Interviewer: The target is a bacterial transcriptional regulator of the AraC family, with this sequence: MTDELPDREPTVAVIADKLHMSGRSLQRRLHQEGTSFTAVLTDLRRDRALRYLKDRRISISEVAFLLGYLDVSAFHRSFKRWTGTTPQEYRLTARGNRALGSNV

The starting minibinder is: MSRRLRIMRRGAREFYDEAERQARRAKSPEEFDRNARRFKARLAPRVRRRLSPVLVSLFEFALDALMDEAHRLVERRFRRRRRR

Co-folded model of the target and the binder:
Amino acid sequence: MTDELPDREPTVAVIADKLHMSGRSLQRRLHQEGTSFTAVLTDLRRDRALRYLKDRRISISEVAFLLGYLDVSAFHRSFKRWTGTTPQEYRLTARGNRALGSNV
Amino acid sequence: MSRRLRIMRRGAREFYDEAERQARRAKSPEEFDRNARRFKARLAPRVRRRLSPVLVSLFEFALDALMDEAHRLVERRFRRRRRR
């Protein structure tokens, strides 16, 4: 089981094949545009995770599922890498956040 | 960050914001799918015209991923309406 990647995240190879180029060429072209495959996907996924976590009716396991993770542990590791905190800690701060500014 | 990358990221966010709205208000998963695909068909050409070919491919991949995510959100919503 691939704990750190959602099942539906294709490799650079899949996209490169659709473009009739090598994966190396694709990554080089993305770098010339100032990005990478990982950077774009991480940015989009981070924004959505933050929005889901504000909705108390969606459990943290469900957030991981919505984002395409098979394993909640993989989501936890990714979220901590993106934000510096755990999904649980973030949710606790957001729950009380009407009067609080989050400092992380 | 290049202007084209910023355009692509904004397009993907615009798509997801609308897909999320449709997921909350659709009367069925089928209605959601039709509306979201129709919106994608209107949005994607506008954004693609402003992107390099490599960014177009990344953009299309991102839109497919966001559509799949929105379908999971819709499925969750209609499952929860059948409380047990």

Designer: All structures and outcomes here come from computation, so they are plausible predictions that remain untested.

Interviewer: What happens when the binder takes Glu69Val and Arg72Leu, both in its third helix?

Designer: The predicted effect is strongly negative, and the mutant cannot be placed reliably on the target. In the starting design, Glu69 forms a salt bridge with the target's Arg48 and a hydrogen bond with its Tyr52, while Arg72 hydrogen-bonds to the target backbone at Phe65 and Leu66. Neither new side chain can make such bonds, though either swap could be responsible.

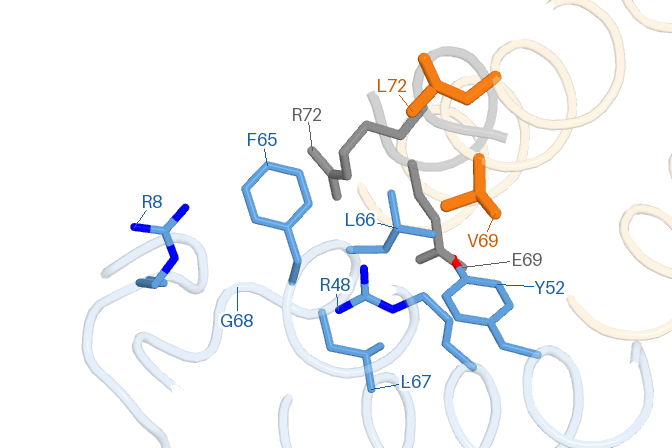
Glu69Val and Arg72Leu near the target's Arg48, Tyr52, Phe65 and Leu66, with old side chains gray, new ones orange and target residues blue. Throughout, dashed lines are the polar contacts of just the one model drawn; some don't hold up in repeat predictions, and the text doesn't count them.

Interviewer: What about Tyr16Phe, in the first helix?

Designer: It is predicted to be harmless, but brings no gain. The ring still rests against the target's Arg48, and the lost hydrogen bond to its Tyr52 seems dispensable.

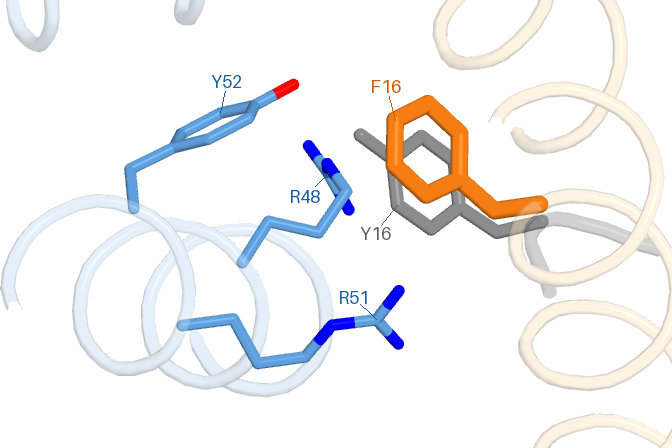
Tyr16Phe beside the target's Arg48, Arg51 and Tyr52.

Interviewer: And Arg9Ser, on the same helix?

Designer: Predicted binding is weaker. A salt bridge to the target's Asp43 becomes a hydrogen bond. The binder's Arg13 now pairs with Asp43, but apparently cannot make up for losing a long, positive side chain at this acidic spot.

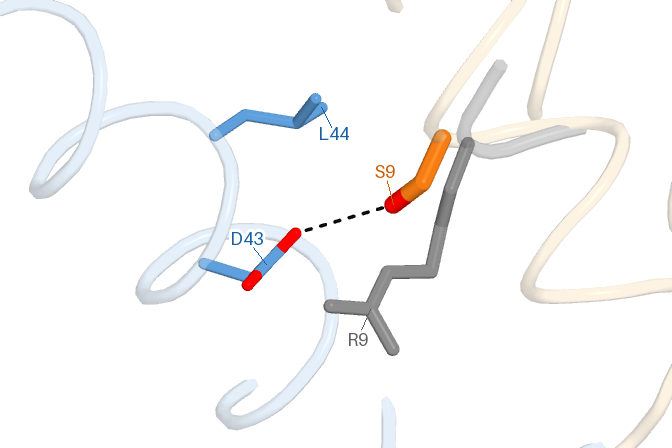
Arg9Ser with the target's Asp43 and Leu44.

Interviewer: How do Ser2Asp and Arg80Tyr, at opposite ends of the binder, fare?

Designer: The mutant is inferior by the score. Ser2 only grazes the target's Glu33, whereas Arg80 has a salt bridge to its Glu62, and neither replacement keeps a stable contact. Losing that bridge may matter, as may bringing an acid near Glu33.

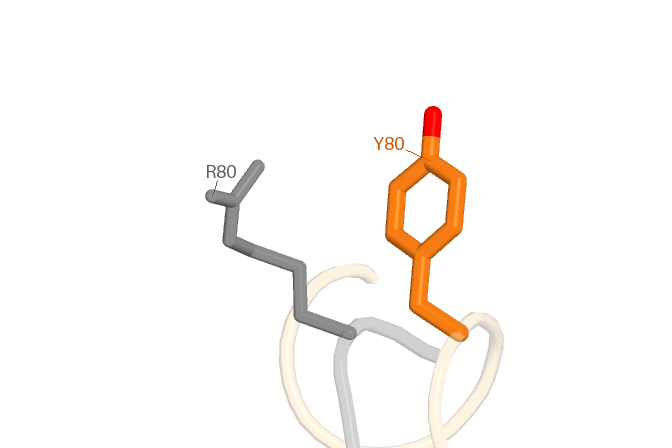
Arg80Tyr, with the old binder laid onto the new pose and no target residue close enough to draw.

Interviewer: What does Phe61Tyr do in the third helix?

Designer: The predicted effect is neutral. Phenylalanine lies against the target's Pro10, Ile15, Phe37 and Leu41. Tyrosine retains Pro10 and Ile15, which may be enough. The starting design remains the current lead.

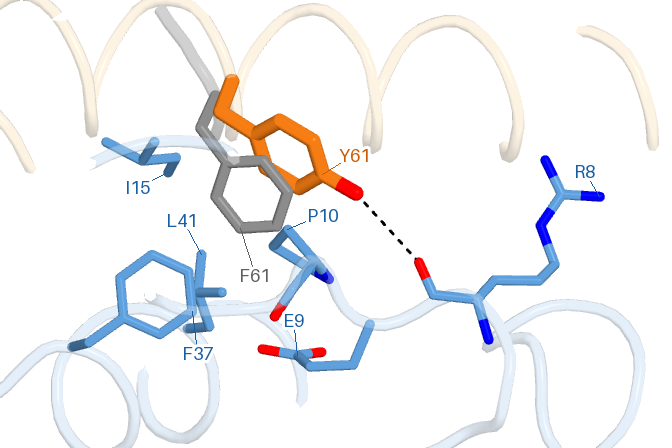
Phe61Tyr among the target's Pro10, Ile15, Phe37 and Leu41.

Interviewer: Suppose Ile7Val, Tyr16Phe, Leu58Met and Leu66Gln come together?

Designer: The mutant is level with the current lead by the score. Met58 adds the target's Leu30 and Leu41 to leucine's contacts with Phe37 and Val40. Phe16 moves toward the target's Arg51 and Tyr52, Gln66 stays against its Arg48, and position 7 has no lasting contact either way. The binder's Glu20 loses its salt bridge to Arg51, so gains and losses may cancel.

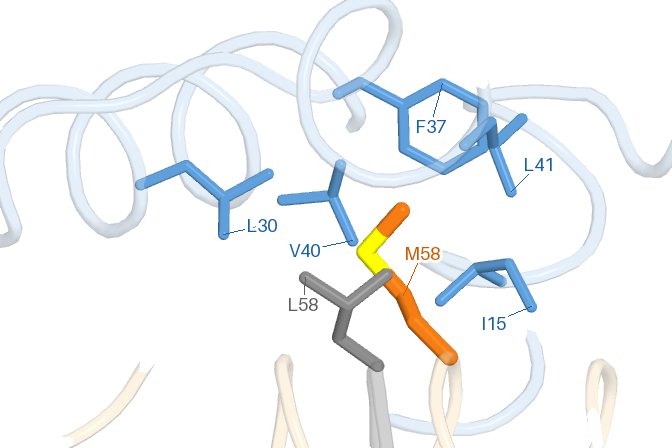
Leu58Met with the target's Leu30, Phe37, Val40 and Leu41.

Interviewer: And Leu58Met and Leu66Gln with Arg38Glu and Phe61Ala?

Designer: That combination is predicted to be harmful. Met58 again reaches widely, and position 38, in the second helix, stays off the target. Ala61, however, touches only the target's Pro10. Since tyrosine is tolerated there, removing the ring is a plausible cause, although it is not isolated.

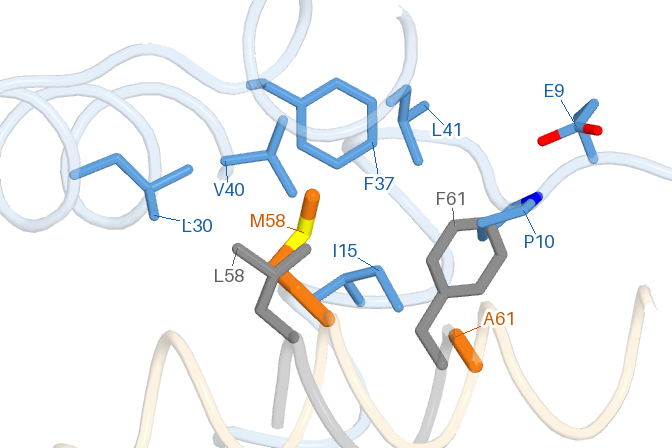
Leu58Met and Phe61Ala near the target's Pro10, Ile15, Phe37 and Leu41.

Interviewer: What comes of Tyr16Phe, Leu58Met, Ala62Asn and Leu66Gln?

Designer: Predicted binding is stronger, and this mutant becomes the current lead. Ala62 hardly reaches the target's Leu44, whereas Asn62 sits against it and hydrogen-bonds to the target's Arg48. Met58 gains Leu41, Phe16 meets Arg51 and Tyr52, and Gln66 keeps Arg48. The other three swaps give no gain alongside Ile7Val, which points toward Asn62, but the pose also shifts, so the credit is uncertain.

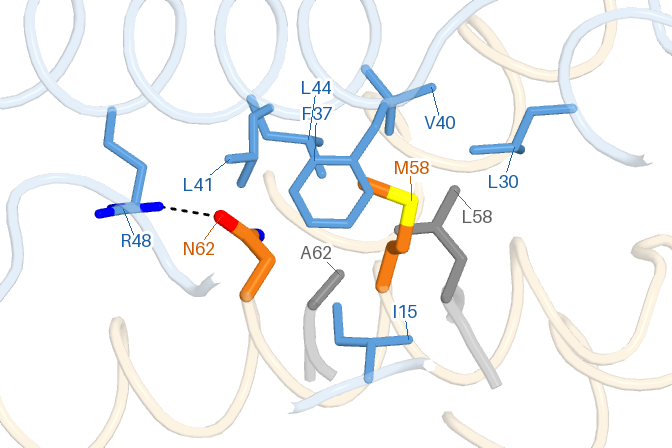
Leu58Met and Ala62Asn with the target's Phe37, Val40, Leu41, Leu44 and Arg48.

Interviewer: What about Pro53Asp, at the start of the third helix?

Designer: Predicted binding is essentially unchanged. Proline brushes the target's Leu19, while aspartate forms a salt bridge with its Arg29. An exposed charge pair competes with water, which may be why it adds nothing. Proline stays.

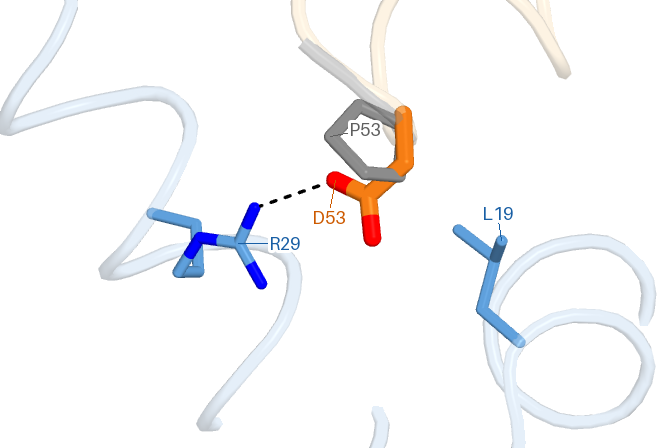
Pro53Asp near the target's Leu19 and Arg29.

Interviewer: And Asn62Ser?

Designer: It is predicted to be harmless, with no advantage, so asparagine stays. Serine keeps the hydrogen bond to the target's Arg48 but loses contact with its Leu44, suggesting that contact is not essential.

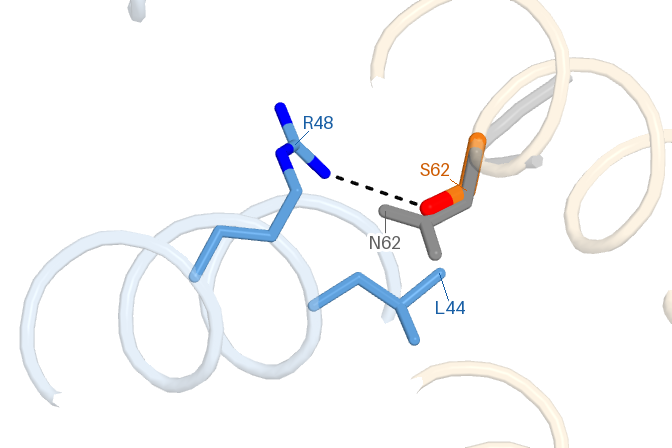
Asn62Ser beside the target's Leu44 and Arg48.

Interviewer: How does Ser57Val, also in the third helix, compare?

Designer: It is superior by the score and joins the current lead. Serine only skims the target's Ile15 and Leu19, while valine settles against both and against Lys18. A branched, nonpolar side chain probably covers this largely greasy surface better than a hydroxyl does.

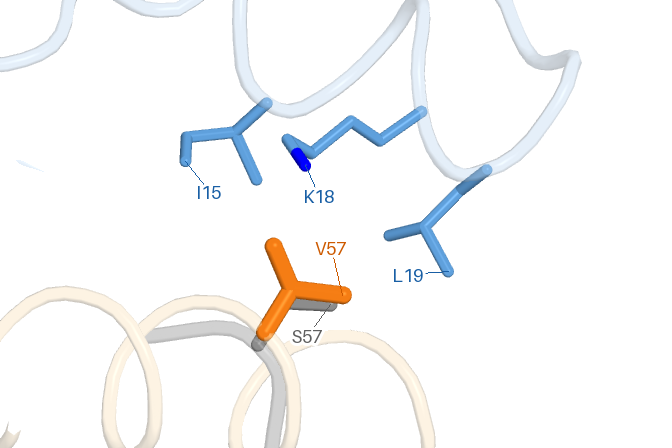
Ser57Val with the target's Ile15, Lys18 and Leu19.

Interviewer: Back in the first helix, what does Met8Lys do?

Designer: Predicted binding is much weaker. Methionine nestles against the target's Val40 and Leu44, and lysine scarcely meets them. The lengths are similar, so the likely trouble is a charge on a hydrophobic patch.

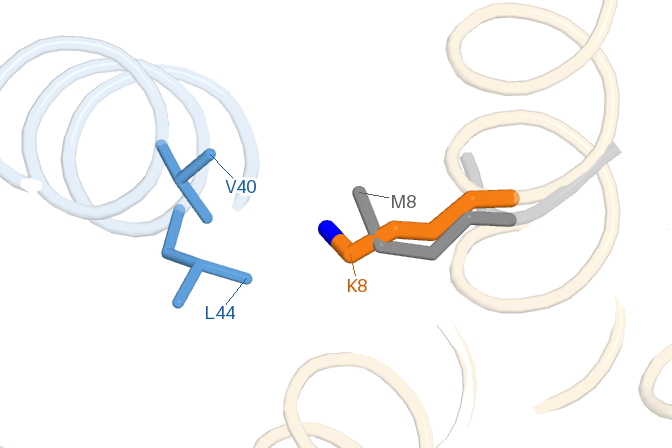
Met8Lys facing the target's Val40 and Leu44.

Interviewer: What about Ser2Gly, Arg9Gln, Ser52Met and Arg77Phe together?

Designer: The mutant is far inferior by the score. Arg9, now paired with the target's Asp47, gives way to a glutamine hydrogen-bonded to Asp43. In the loop before the third helix, Ser52 hydrogen-bonds to the target's Glu33, whereas Met52 merely leans on Glu33 and Arg29. Gly2 and Phe77 make no stable contact. The lost charge echoes Arg9Ser, but the blame may be shared.

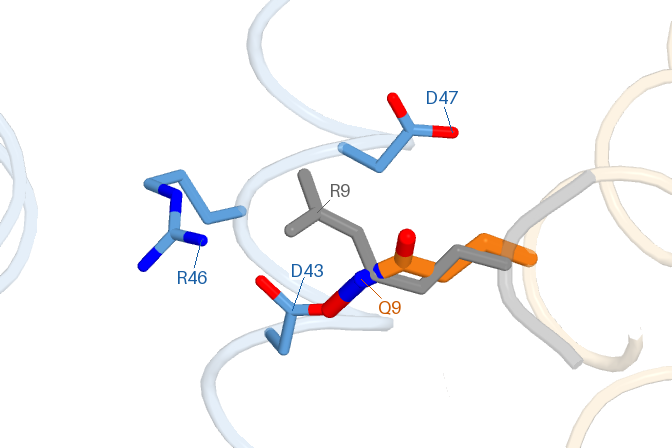
Arg9Gln near the target's Asp43, Arg46 and Asp47.

Interviewer: And Arg9Met with Leu55Val?

Designer: The predicted effect is negative. Met9 lies along the target's Asp43, Leu44 and Asp47 but cannot form a salt bridge. In the third helix, the shorter Val55 loses leucine's contact with the target's Val40. Either loss could account for it.

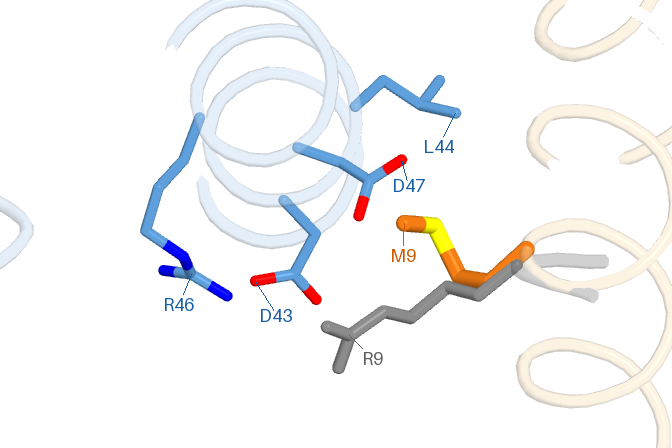
Arg9Met with the target's Asp43, Leu44, Arg46 and Asp47.

Interviewer: How do Val54Met and Arg76Lys, both in the third helix, turn out?

Designer: They are predicted to be harmful as a pair. Met54 keeps valine's contacts with the target's Leu19, Leu26 and Leu30 and adds Arg29 and Glu33. Lys76 keeps the salt bridge to the target's Glu62, though it lies less closely against that residue. The contacts offer no clear explanation.

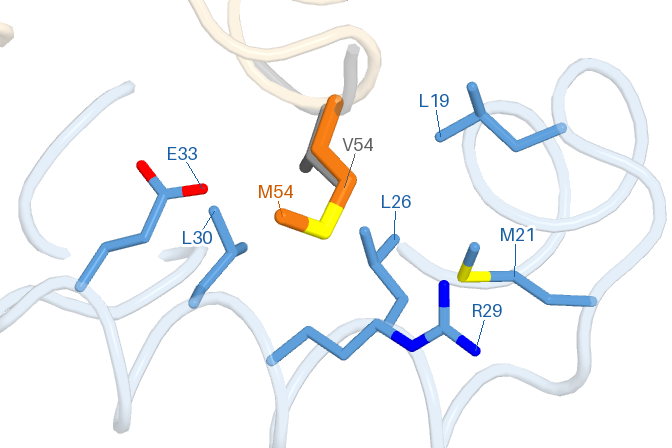
Val54Met among the target's Leu19, Leu26, Arg29, Leu30 and Glu33.

Interviewer: What happens with Arg13Leu and Arg72Ile?

Designer: The pair is predicted to be helpful, and both enter the current lead. Arg13 sits near the like charge of the target's Arg51, whereas Leu13 rests against Arg51 and Asp47 without that repulsion. Arg72 by now contacts only the target's Leu66, and Ile72 covers Phe65 too. Either may help, and the gain comes despite Asn62 losing its hydrogen bond. Since position 72 accepts a nonpolar residue here, Glu69Val looks the likelier culprit in its pairing with Arg72Leu.

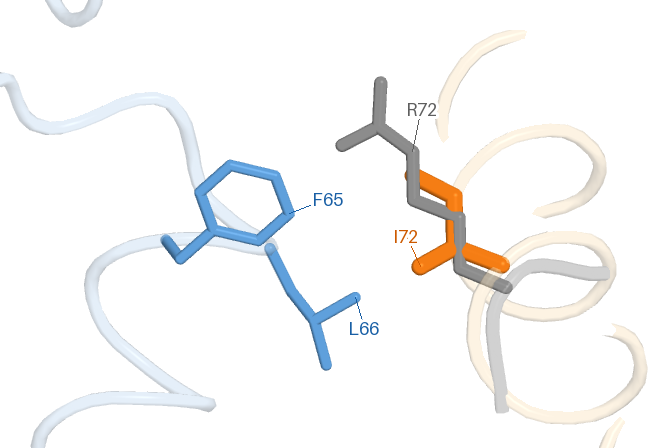
Arg72Ile against the target's Phe65 and Leu66.

Interviewer: What about Arg9His, Asp17Tyr, Pro53Val and Val57Asp?

Designer: Predicted binding is far weaker. Arg9 bridges to the target's Asp43 and Asp47, and histidine replaces those salt bridges with a hydrogen bond to Asp47. Tyr17 gives up aspartate's salt bridge to the target's Arg51. Val53, like proline, only brushes the target's Leu19. Asp57 keeps valine's neighbours but puts a charge against Ile15 and Leu19. Several of these could hurt.

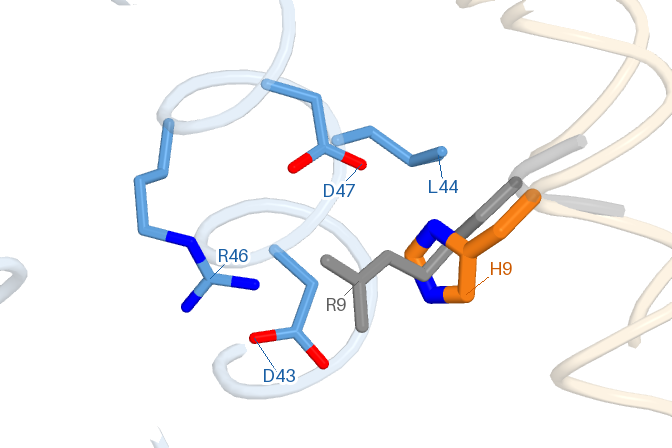
Arg9His near the target's Asp43, Leu44, Arg46 and Asp47.

Interviewer: And Met8Trp?

Designer: The predicted effect is strongly negative. Tryptophan touches the target's Val40 and Leu44 just as methionine does, so the contacts do not explain it. Taken with lysine, it suggests the site needs a side chain that is both nonpolar and slender.

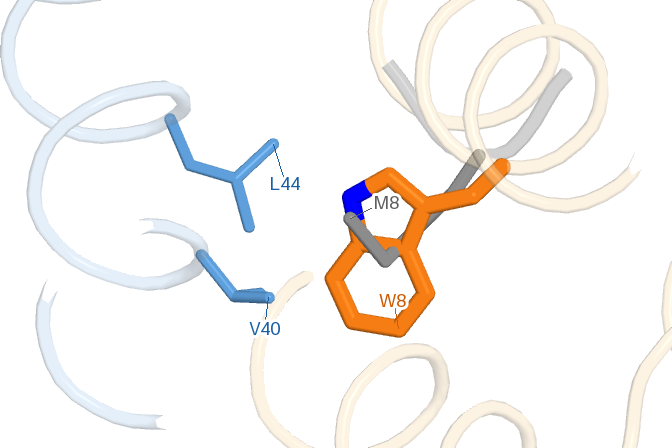
Met8Trp with the target's Val40 and Leu44.

Interviewer: Which design is best overall?

Designer: The current lead, carrying Arg13Leu, Tyr16Phe, Ser57Val, Leu58Met, Ala62Asn, Leu66Gln and Arg72Ile. Its predicted binding is much stronger than the starting design's, and its interface is modelled with confidence. Its sequence is: MSRRLRIMRRGALEFFDEAERQARRAKSPEEFDRNARRFKARLAPRVRRRLSPVLVVMFEFNLDAQMDEAHILVERRFRRRRRR

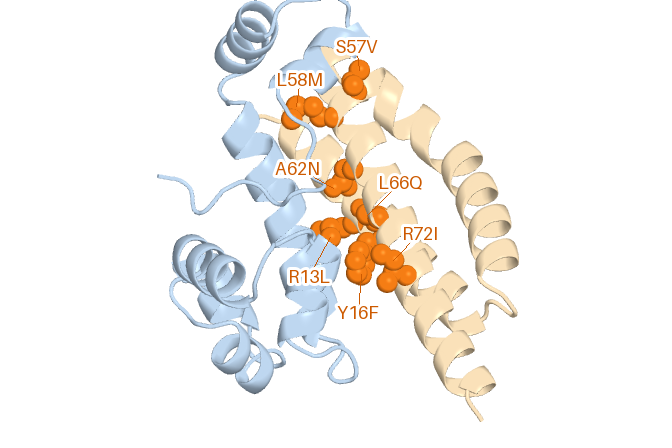
The final complex, with the target pale blue, the binder pale orange and side chains that differ from the start as orange spheres.

Interviewer: What does this target want from a binder?

Designer: The predictions favor nonpolar side chains from the first and third helices over its hydrophobic face. The clearest cases are the binder's slender Met8 on the target's Val40 and Leu44, and Val57 on its Ile15 and Leu19. Binder residues Val54, Leu55, Met58 and an aromatic ring at 61 fill out that face, while Ile72 covers the target's Phe65 and Leu66.

Around it, they favor matched charges: the binder's Arg9 with the target's Asp43 and Asp47 and, on evidence from combined swaps, Glu69 with Arg48, Asp17 with Arg51, and arginines near the binder's end with Glu62. Position 13 seems to suit leucine beside the target's Arg51, while position 16 accepts either phenylalanine or tyrosine, and 62 either asparagine or serine.

They argue against charge or bulk at binder position 8 and against losing Arg9, and more tentatively against an acid at 57 or alanine at 61. Extra contacts alone, even a new salt bridge, do not guarantee stronger predicted binding.